Student: The target is a DUF6922 domain-containing protein from Flavobacteriales. Its site mixes aromatic and aliphatic side chains with charged ones, largely on loops. How can an antibody Fv cover the oily parts while satisfying the polar groups?

The target sequence: MDFEKAYKTIIVRIIEHRKQDEIDKIVHFYGHEKVIKTIRDEIYFLPNYAIDRAIRFFPELKKEEMYCYLNRKDNPYHWI

The starting Fv: VH: QVQLLESGAELARPGASVKLSCKASGYTFTDAWMQWVRQRPGQGLEWIGAIRPKSGTTRYSQKFKGKATLTADTSSSTASMQLSSLASEDSAVYYCARSYDITSYWGQGTSVTVSS VL: DIQMTQSPSSLSASLGGKVTITCKANQDINDMLAWYQHKPGKGPRLLIYYAAILQSGISSRFSGSGSGRDYSFSISNLEPEDAATYYCLQALKYPATFGGGTKLEIK

In silico complex, binder last:
């Protein structure tokens, strides 16, 4: 697996699967700032429950600043 | 659990209109967009448009503006698509699909045949 | 509109084998890509979303990868029920657009 190209998918997967110890591992591997920036600015999609979970993992995240939340309001394209 | 029940096959003459329905169950109808997609014989899938039942907001592919009209009746949990001024190229299978988060559910499809 | 170029348009493969299908977008779609299976008489079935995330209940024999404009989908250890037409879909921008499809036959 190419970690440079797959980091967004890895982060999404870990947030969706409730793996607390794996959150600590990805923060150690990528760095806290990189993980926060990825979740806030680079991930285009998280399920609603995963948005809430990400905020619990990283309380500095705000839903109204997350790209995956801001682009959902009237967007019909979340997986037909 | 989630089910989308599409209306039966339609036969129509050129110039006529038909109204296809998609009755939703197993979820809160107003929580999700309803999408419409078609497949013409021997061709791939085409996105037609979508409706948000809560607000009545619609989005259409430019190709289908004026051809398709999407409505939703929240009291019956039914989304509908009217196809107007039918022509032979409108012969296709028409699908409704529910959009909400990562869960994707599709109807079985409604066949529309336009012939003289 | 975002155009999706899917290849090949058809292919034939043996039981137990592996196939790979590609989709290329004419602009970056930021992993907003899904893969669907479609069999006659049924509605399409979502297999992969967000380029590489396996939908719940879908076999791990299905996989997706890629980024930017270039995406791939693979099926390993082919089974008879894998005979179907497969489509990619970009979900980044209006209108949502499908690839042209790949008809897979199992011989």
């Amino acid at each position: 697996m190419d970690f440079e190209k797959a980091y967004k998918t890895i982060i999404v997967r870990i947030i969706e699967h409730r793996k607390q110890d794996e959150i600590d591992k990805i923060v150690h591997f990528y760095g806290h700032e990189k993980v926060i920036k990825t979740i806030r600015d680079e991930i285009y999609f998280l399920p609603n429950y995963a948005i809430d979970r990400a905020i619990r993992f990283f309380p500095e995240l705000k839903k109204e600043e997350m790209y995956c939340y801001l682009n959902r309001k009237d967007n019909p394209y979340h997986w037909i | 659990q989630v089910q989308l029940l599409e209306s039966g096959a339609e036969l129509a003459r050129p110039g006529a209109s038909v109204k296809l329905s998609c009755k939703a169950s197993g979820y809160t109808f107003t929580d999700a967009w309803m999408q419409w997609v078609r497949q013409r014989p021997g061709q791939g899938l085409e996105w037609i448009g979508a409706i948000r039942p809560k607000s009545g907001t619609t989005r259409y592919s430019q190709k289908f503006k004026g051809k398709a009209t999407l409505t939703a009746d929240t009291s019956s949990s039914t989304a509908s698509m009217q196809l107007s001024s039918l022509a032979s190229e409108d012969s296709a299978v028409y699908y409704c699909a529910r959009s909400y988060d990562i869960t994707s559910y599709w109807g079985q499809g409604t066949s529309v045949t336009v012939s003289s | 509109d975002i155009q999706m170029t899917q290849s090949p348009s058809s292919l034939s493969a043996s039981l137990g084998g592996k196939v790979t299908i590609t989709c290329k977008a004419n602009q970056d779609i930021n992993d907003m890509l899904a893969w669907y299976q479609h069999k006659p008489g049924k509605g399409p079935r979502l297999l992969i979303y967000y380029a590489a995330i396996l939908q719940s209940g879908i076999s791990s024999r299905f996989s997706g990868s890629g980024s930017g404009r270039d995406y791939s989908f693979s099926i390993s250890n082919l089974e008879p029920e894998d005979a179907a037409t497969y489509y990619c879909l970009q979900a980044l921008k209006y209108p949502a657009t499908f690839g042209g499809g790949t008809k897979l036959e199992i011989k």

Tutor: All structures and binding effects here are computed, and none is measured. Numbering runs sequentially along each chain. HC and LC mark the antibody's heavy and light chains; residues without either belong to the target. Each step is compared with the reference, the best design so far.

Student: With valine in place of HC Ile102, is predicted binding stronger or weaker?

Tutor: Weaker. This CDR-H3 isoleucine rests against Phe45 and Pro47. Valine leaves no reliable pose, so losing even one carbon may spoil the fit.

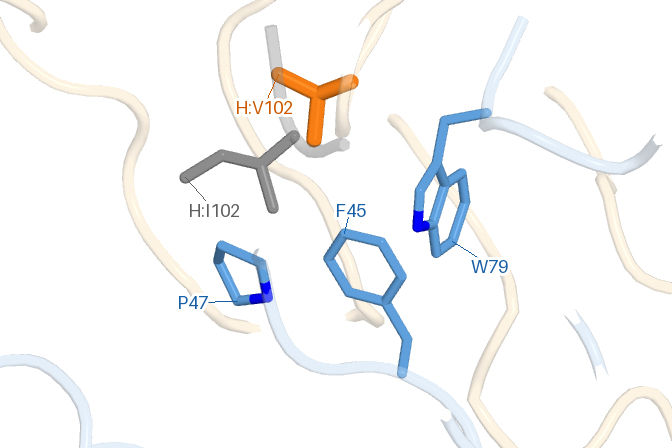
Valine in place of HC Ile102 beside Phe45, Pro47 and Trp79, with the old side chain gray, the new orange and target residues blue. In every panel, a dashed line is a polar contact in that particular model; the text follows the consensus of the predictions, so the two can differ.

Student: Assume tryptophan in place of LC Met32. Is binding predicted to drop?

Tutor: Yes, sharply. The CDR-L1 methionine lies against Tyr44 and Trp79. With tryptophan the complex cannot be placed confidently; a rigid double ring may not fit where a flexible chain does.

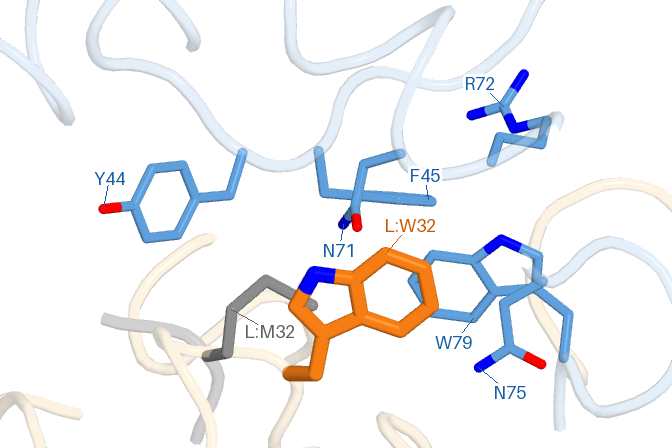
Tryptophan in place of LC Met32, with Tyr44, Phe45 and Trp79.

Student: Would aspartate in place of HC Thr103 likely compromise the hold?

Tutor: Unlikely; the predicted hold tightens greatly, and this becomes the reference. Neither residue touches the target steadily, and LC Ala96 loses its contacts with Tyr77, so contacts don't explain the gain. Aspartate might help shape CDR-H3.

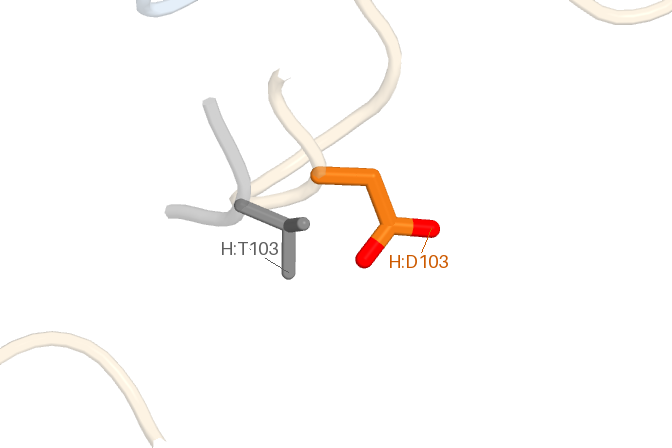
Aspartate in place of HC Thr103, with no target residue near enough to draw.

Student: Is aspartate in place of LC Asn30 predicted to strengthen or weaken binding?

Tutor: Weaken it. This CDR-L1 position keeps touching Tyr44 and gains a salt bridge to Lys8, while hydrogen bonds to Tyr77 and His78 appear elsewhere. Those gains leave the decline unexplained.

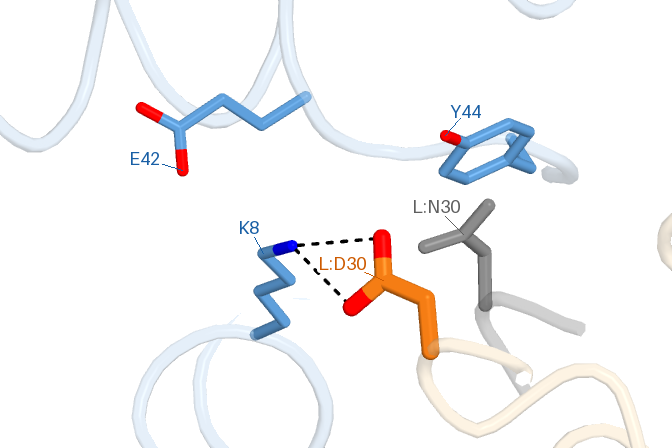
Aspartate in place of LC Asn30, with Lys8, Glu42 and Tyr44.

Student: Suppose we have aspartate in place of LC Tyr50. Does predicted binding fall?

Tutor: Yes, steeply. The CDR-L2 tyrosine spans Val12, Ile43, Tyr44, Phe45 and Trp79, and hydrogen-bonds to the Tyr44 backbone. Aspartate reaches only Phe45 and Trp79, probably a poor trade of broad coverage for charge in oily surroundings.

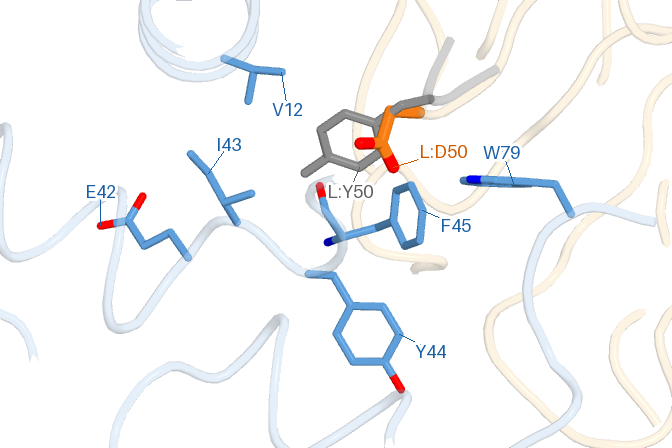
Aspartate in place of LC Tyr50, with Val12, Ile43, Tyr44, Phe45 and Trp79.

Student: Would proline in place of LC Leu92 loosen the hold?

Tutor: Unlikely; the modelled hold stays about the same. This CDR-L3 position trades contact with Tyr44 for Tyr77 and Trp79, and one nonpolar contact plausibly offsets another. The reference keeps leucine.

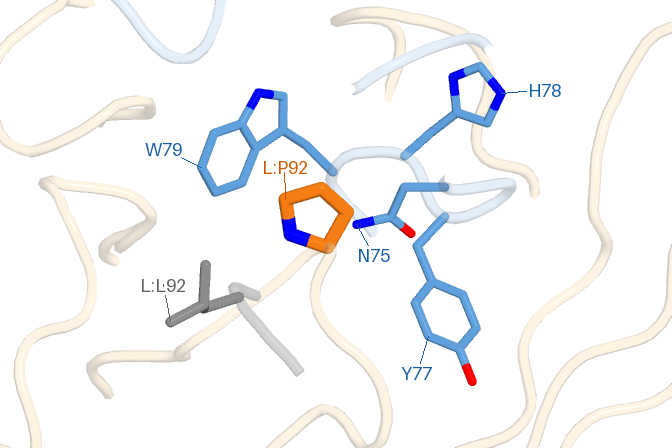
Proline in place of LC Leu92, with Tyr77 and Trp79, the old binder overlaid on the new pose.

Student: Does aspartate in place of HC Ile102 give a stronger or weaker binder?

Tutor: Weaker, by prediction. It still meets Phe45 and Pro47, but brings negative charge near Glu16. Like valine, it offers less nonpolar surface, and repulsion may add to the cost.

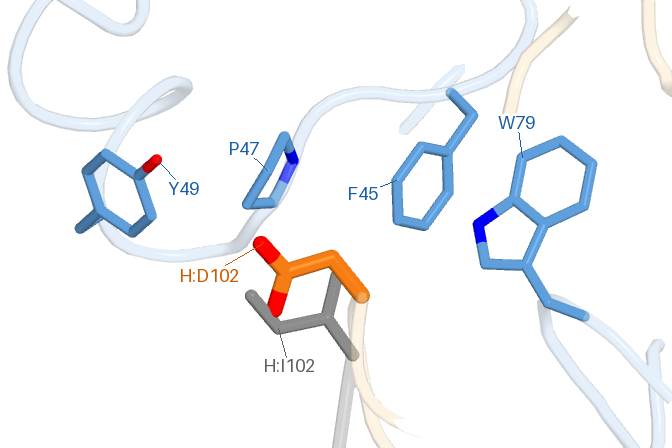
Aspartate in place of HC Ile102, with Phe45, Pro47 and Trp79.

Student: Assume phenylalanine in place of LC Leu33. Is a drop predicted?

Tutor: No, binding is predicted to stay level. Both side chains only graze Trp79, so this CDR-L1 position seems to contribute little directly. Leucine stays.

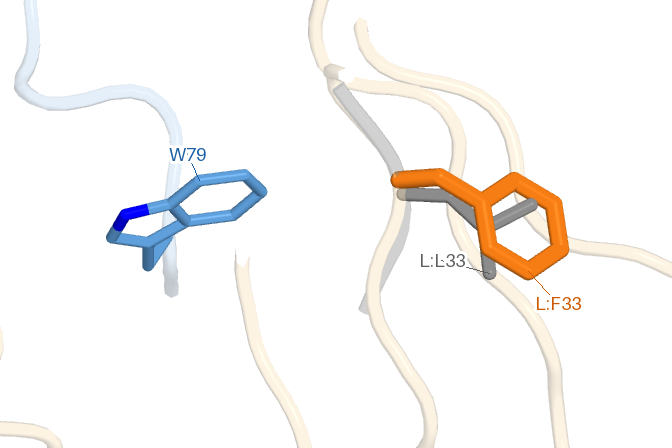
Phenylalanine in place of LC Leu33, with Trp79.

Student: Would glycine in place of HC Ile102 compromise the hold?

Tutor: Yes, severely in the prediction, with no dependable pose. Glycine removes the side chain covering Phe45 and Pro47 and may loosen the loop. Together with valine and aspartate, it suggests a need for isoleucine's full nonpolar bulk.

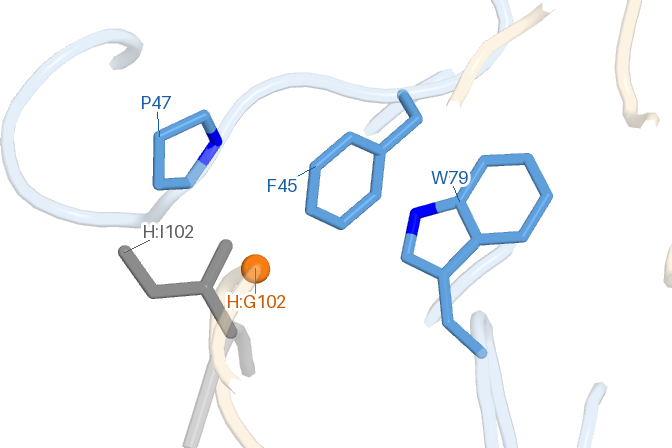
Glycine in place of HC Ile102, with Phe45, Pro47 and Trp79.

Student: Is arginine in place of HC Asp101 stronger or weaker than the reference?

Tutor: Far weaker, as computed. The CDR-H3 aspartate forms a salt bridge with Arg72, hydrogen-bonds to the Asn48 backbone, and touches Pro47 and Asn48. Arginine yields no trustworthy pose, plausibly because a long positive side chain would face another.

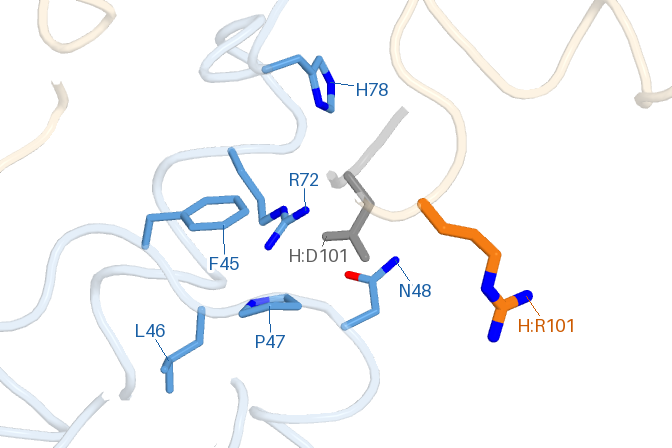
Arginine in place of HC Asp101, overlaid on the earlier design's pose, with Pro47, Asn48 and Arg72.

Student: Given glutamate in place of LC Met32, is binding expected to drop?

Tutor: Yes, a large drop is predicted. Methionine touches Tyr44, Phe45 and Trp79 in this reference; glutamate keeps only Tyr44. LC Tyr50 also loses Ile43, Phe45 and its bond to Tyr44. New hydrogen bonds to Lys8 and Thr9 apparently cannot repay putting charge among aromatic rings.

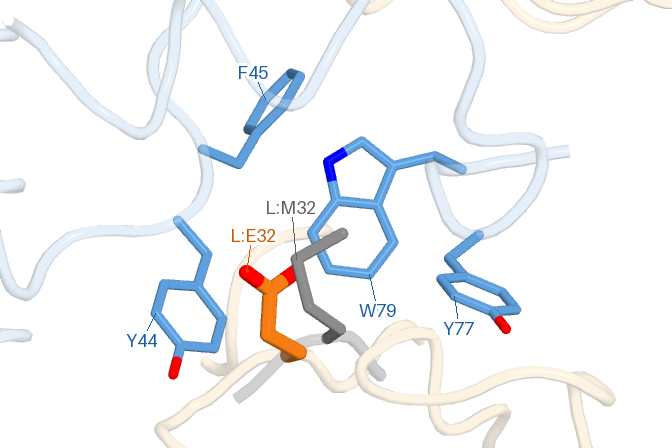
Glutamate in place of LC Met32, with Tyr44, Phe45 and Trp79.

Student: Would threonine in place of HC Ser104 harm the hold?

Tutor: Probably not; the predicted hold is about unchanged. Serine, in CDR-H3, hydrogen-bonds to the backbone of Ile80, the target's last residue. Threonine merely brushes Trp79, so that bond looks dispensable. Serine remains.

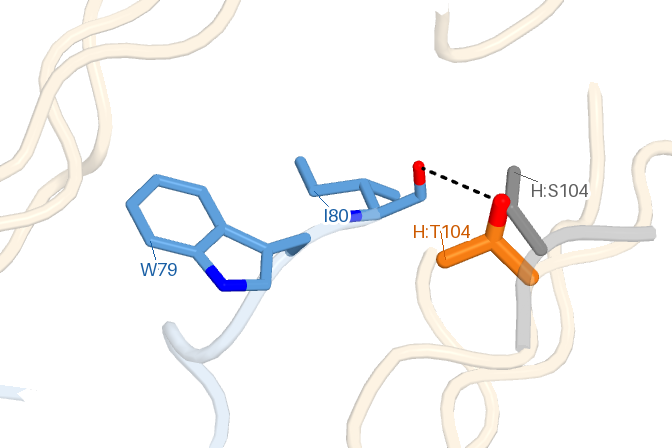
Threonine in place of HC Ser104, with Trp79 and Ile80.

Student: Is arginine in place of HC Gln35 a stronger or weaker binder?

Tutor: Neither; it is predicted to be on par, and glutamine is kept. Both touch Ile80 from CDR-H1. Arginine adds a hydrogen bond to that residue's backbone and LC Tyr36 gains one to Trp79, but HC Ser104 and HC Trp106 lose theirs to Ile80. The exchanges may cancel.

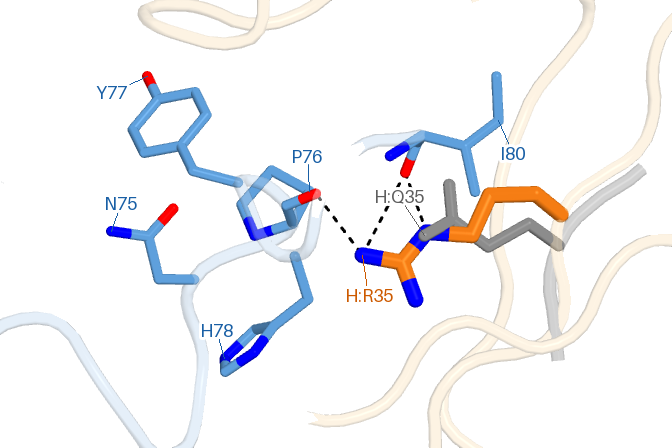
Arginine in place of HC Gln35, with Pro76, Tyr77 and Ile80.

Student: Assume serine in place of HC Asp101. Does predicted binding decline?

Tutor: Yes, greatly. Serine preserves the bond to the Asn48 backbone but gives up the Arg72 salt bridge and the packing against Pro47 and Asn48. Since arginine also fares badly, the negative charge probably matters.

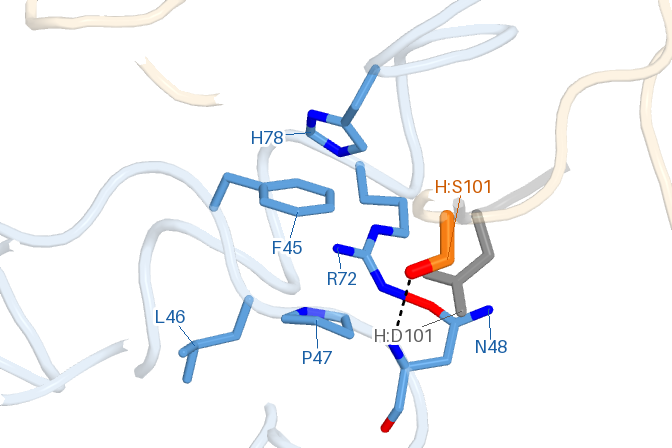
Serine in place of HC Asp101, with Pro47, Asn48 and Arg72.

Student: Would tryptophan in place of LC Leu89 compromise the hold?

Tutor: Unlikely; the computed hold stays much the same. Leucine, in CDR-L3, touches Ile80, and tryptophan extends that to His78 and Trp79. There seems to be room, but the added contact brings no evident benefit, so leucine stays.

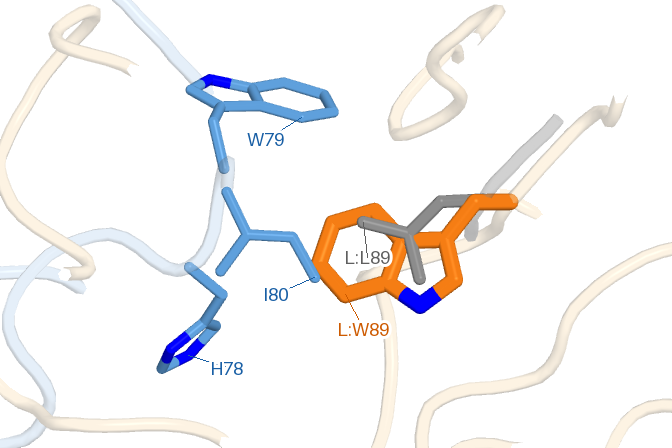
Tryptophan in place of LC Leu89, with His78, Trp79 and Ile80.

Student: With serine in place of LC Ile53, is binding stronger or weaker?

Tutor: Stronger, by prediction, making this the new reference. The CDR-L2 isoleucine leans on Val12, whereas serine hydrogen-bonds to Glu16, and LC Tyr49 gains contact with Pro47. A small hydroxyl probably suits this charged helix face better.

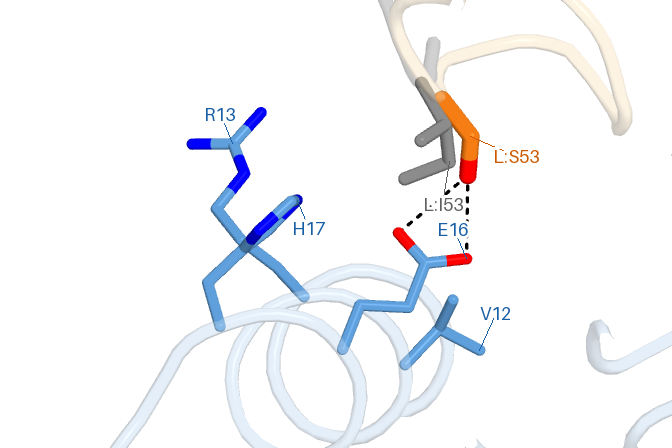
Serine in place of LC Ile53, with Val12, Arg13 and Glu16.

Student: Suppose we have tyrosine in place of LC Met32. Is binding predicted to fall?

Tutor: Yes. Tyrosine keeps Tyr44 and Trp79 and adds a hydrogen bond to the Tyr44 backbone, but loses methionine's contact with His78. LC Leu92 also leaves Tyr44, and HC Val37 and HC Trp106 lose interactions with Ile80. As with tryptophan, a rigid ring may disturb the surrounding fit.

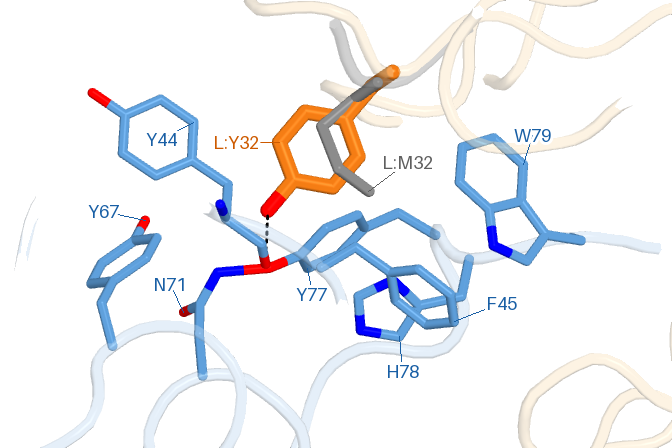
Tyrosine in place of LC Met32, with Tyr44, His78 and Trp79.

Student: Which design is best overall?

Tutor: The one carrying aspartate in place of HC Thr103 and serine in place of LC Ile53. It is predicted to bind far better than the start, with a confidently modelled interface.

Its sequence: VH: QVQLLESGAELARPGASVKLSCKASGYTFTDAWMQWVRQRPGQGLEWIGAIRPKSGTTRYSQKFKGKATLTADTSSSTASMQLSSLASEDSAVYYCARSYDIDSYWGQGTSVTVSS VL: DIQMTQSPSSLSASLGGKVTITCKANQDINDMLAWYQHKPGKGPRLLIYYAASLQSGISSRFSGSGSGRDYSFSISNLEPEDAATYYCLQALKYPATFGGGTKLEIK

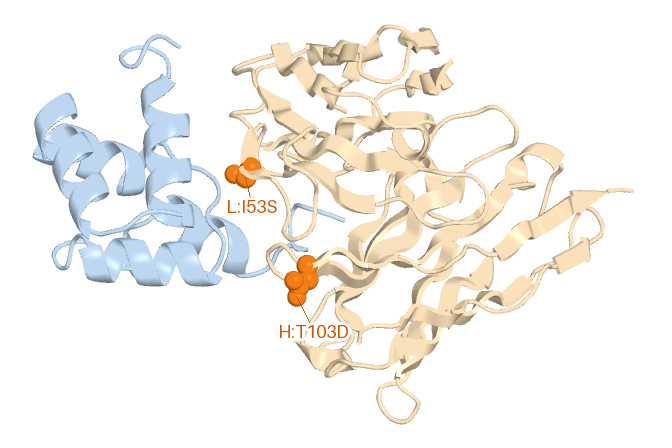
The final complex, target pale blue and binder pale orange, with side chains that differ from the start as orange spheres.

Student: What does this target want from a binder?

Tutor: The predictions favor nonpolar cover for Tyr44, Phe45, Pro47 and Trp79: a broad aromatic at LC 50, flexible methionine at LC 32 and isoleucine at HC 102. Nearby, they favor aspartate at HC 101 facing Arg72 and a small hydroxyl at LC 53 facing Glu16. Aspartate at HC 103 helps without steady contact. Ile80 sits between both chains, where HC 35, HC 104 and LC 89 tolerate the changes tried.

They disfavor negative charge at LC 30, LC 32, LC 50 and HC 102, rings at LC 32, smaller residues at HC 102, and removing or reversing the charge at HC 101. An extra salt bridge or hydrogen bond does not by itself ensure better predicted binding.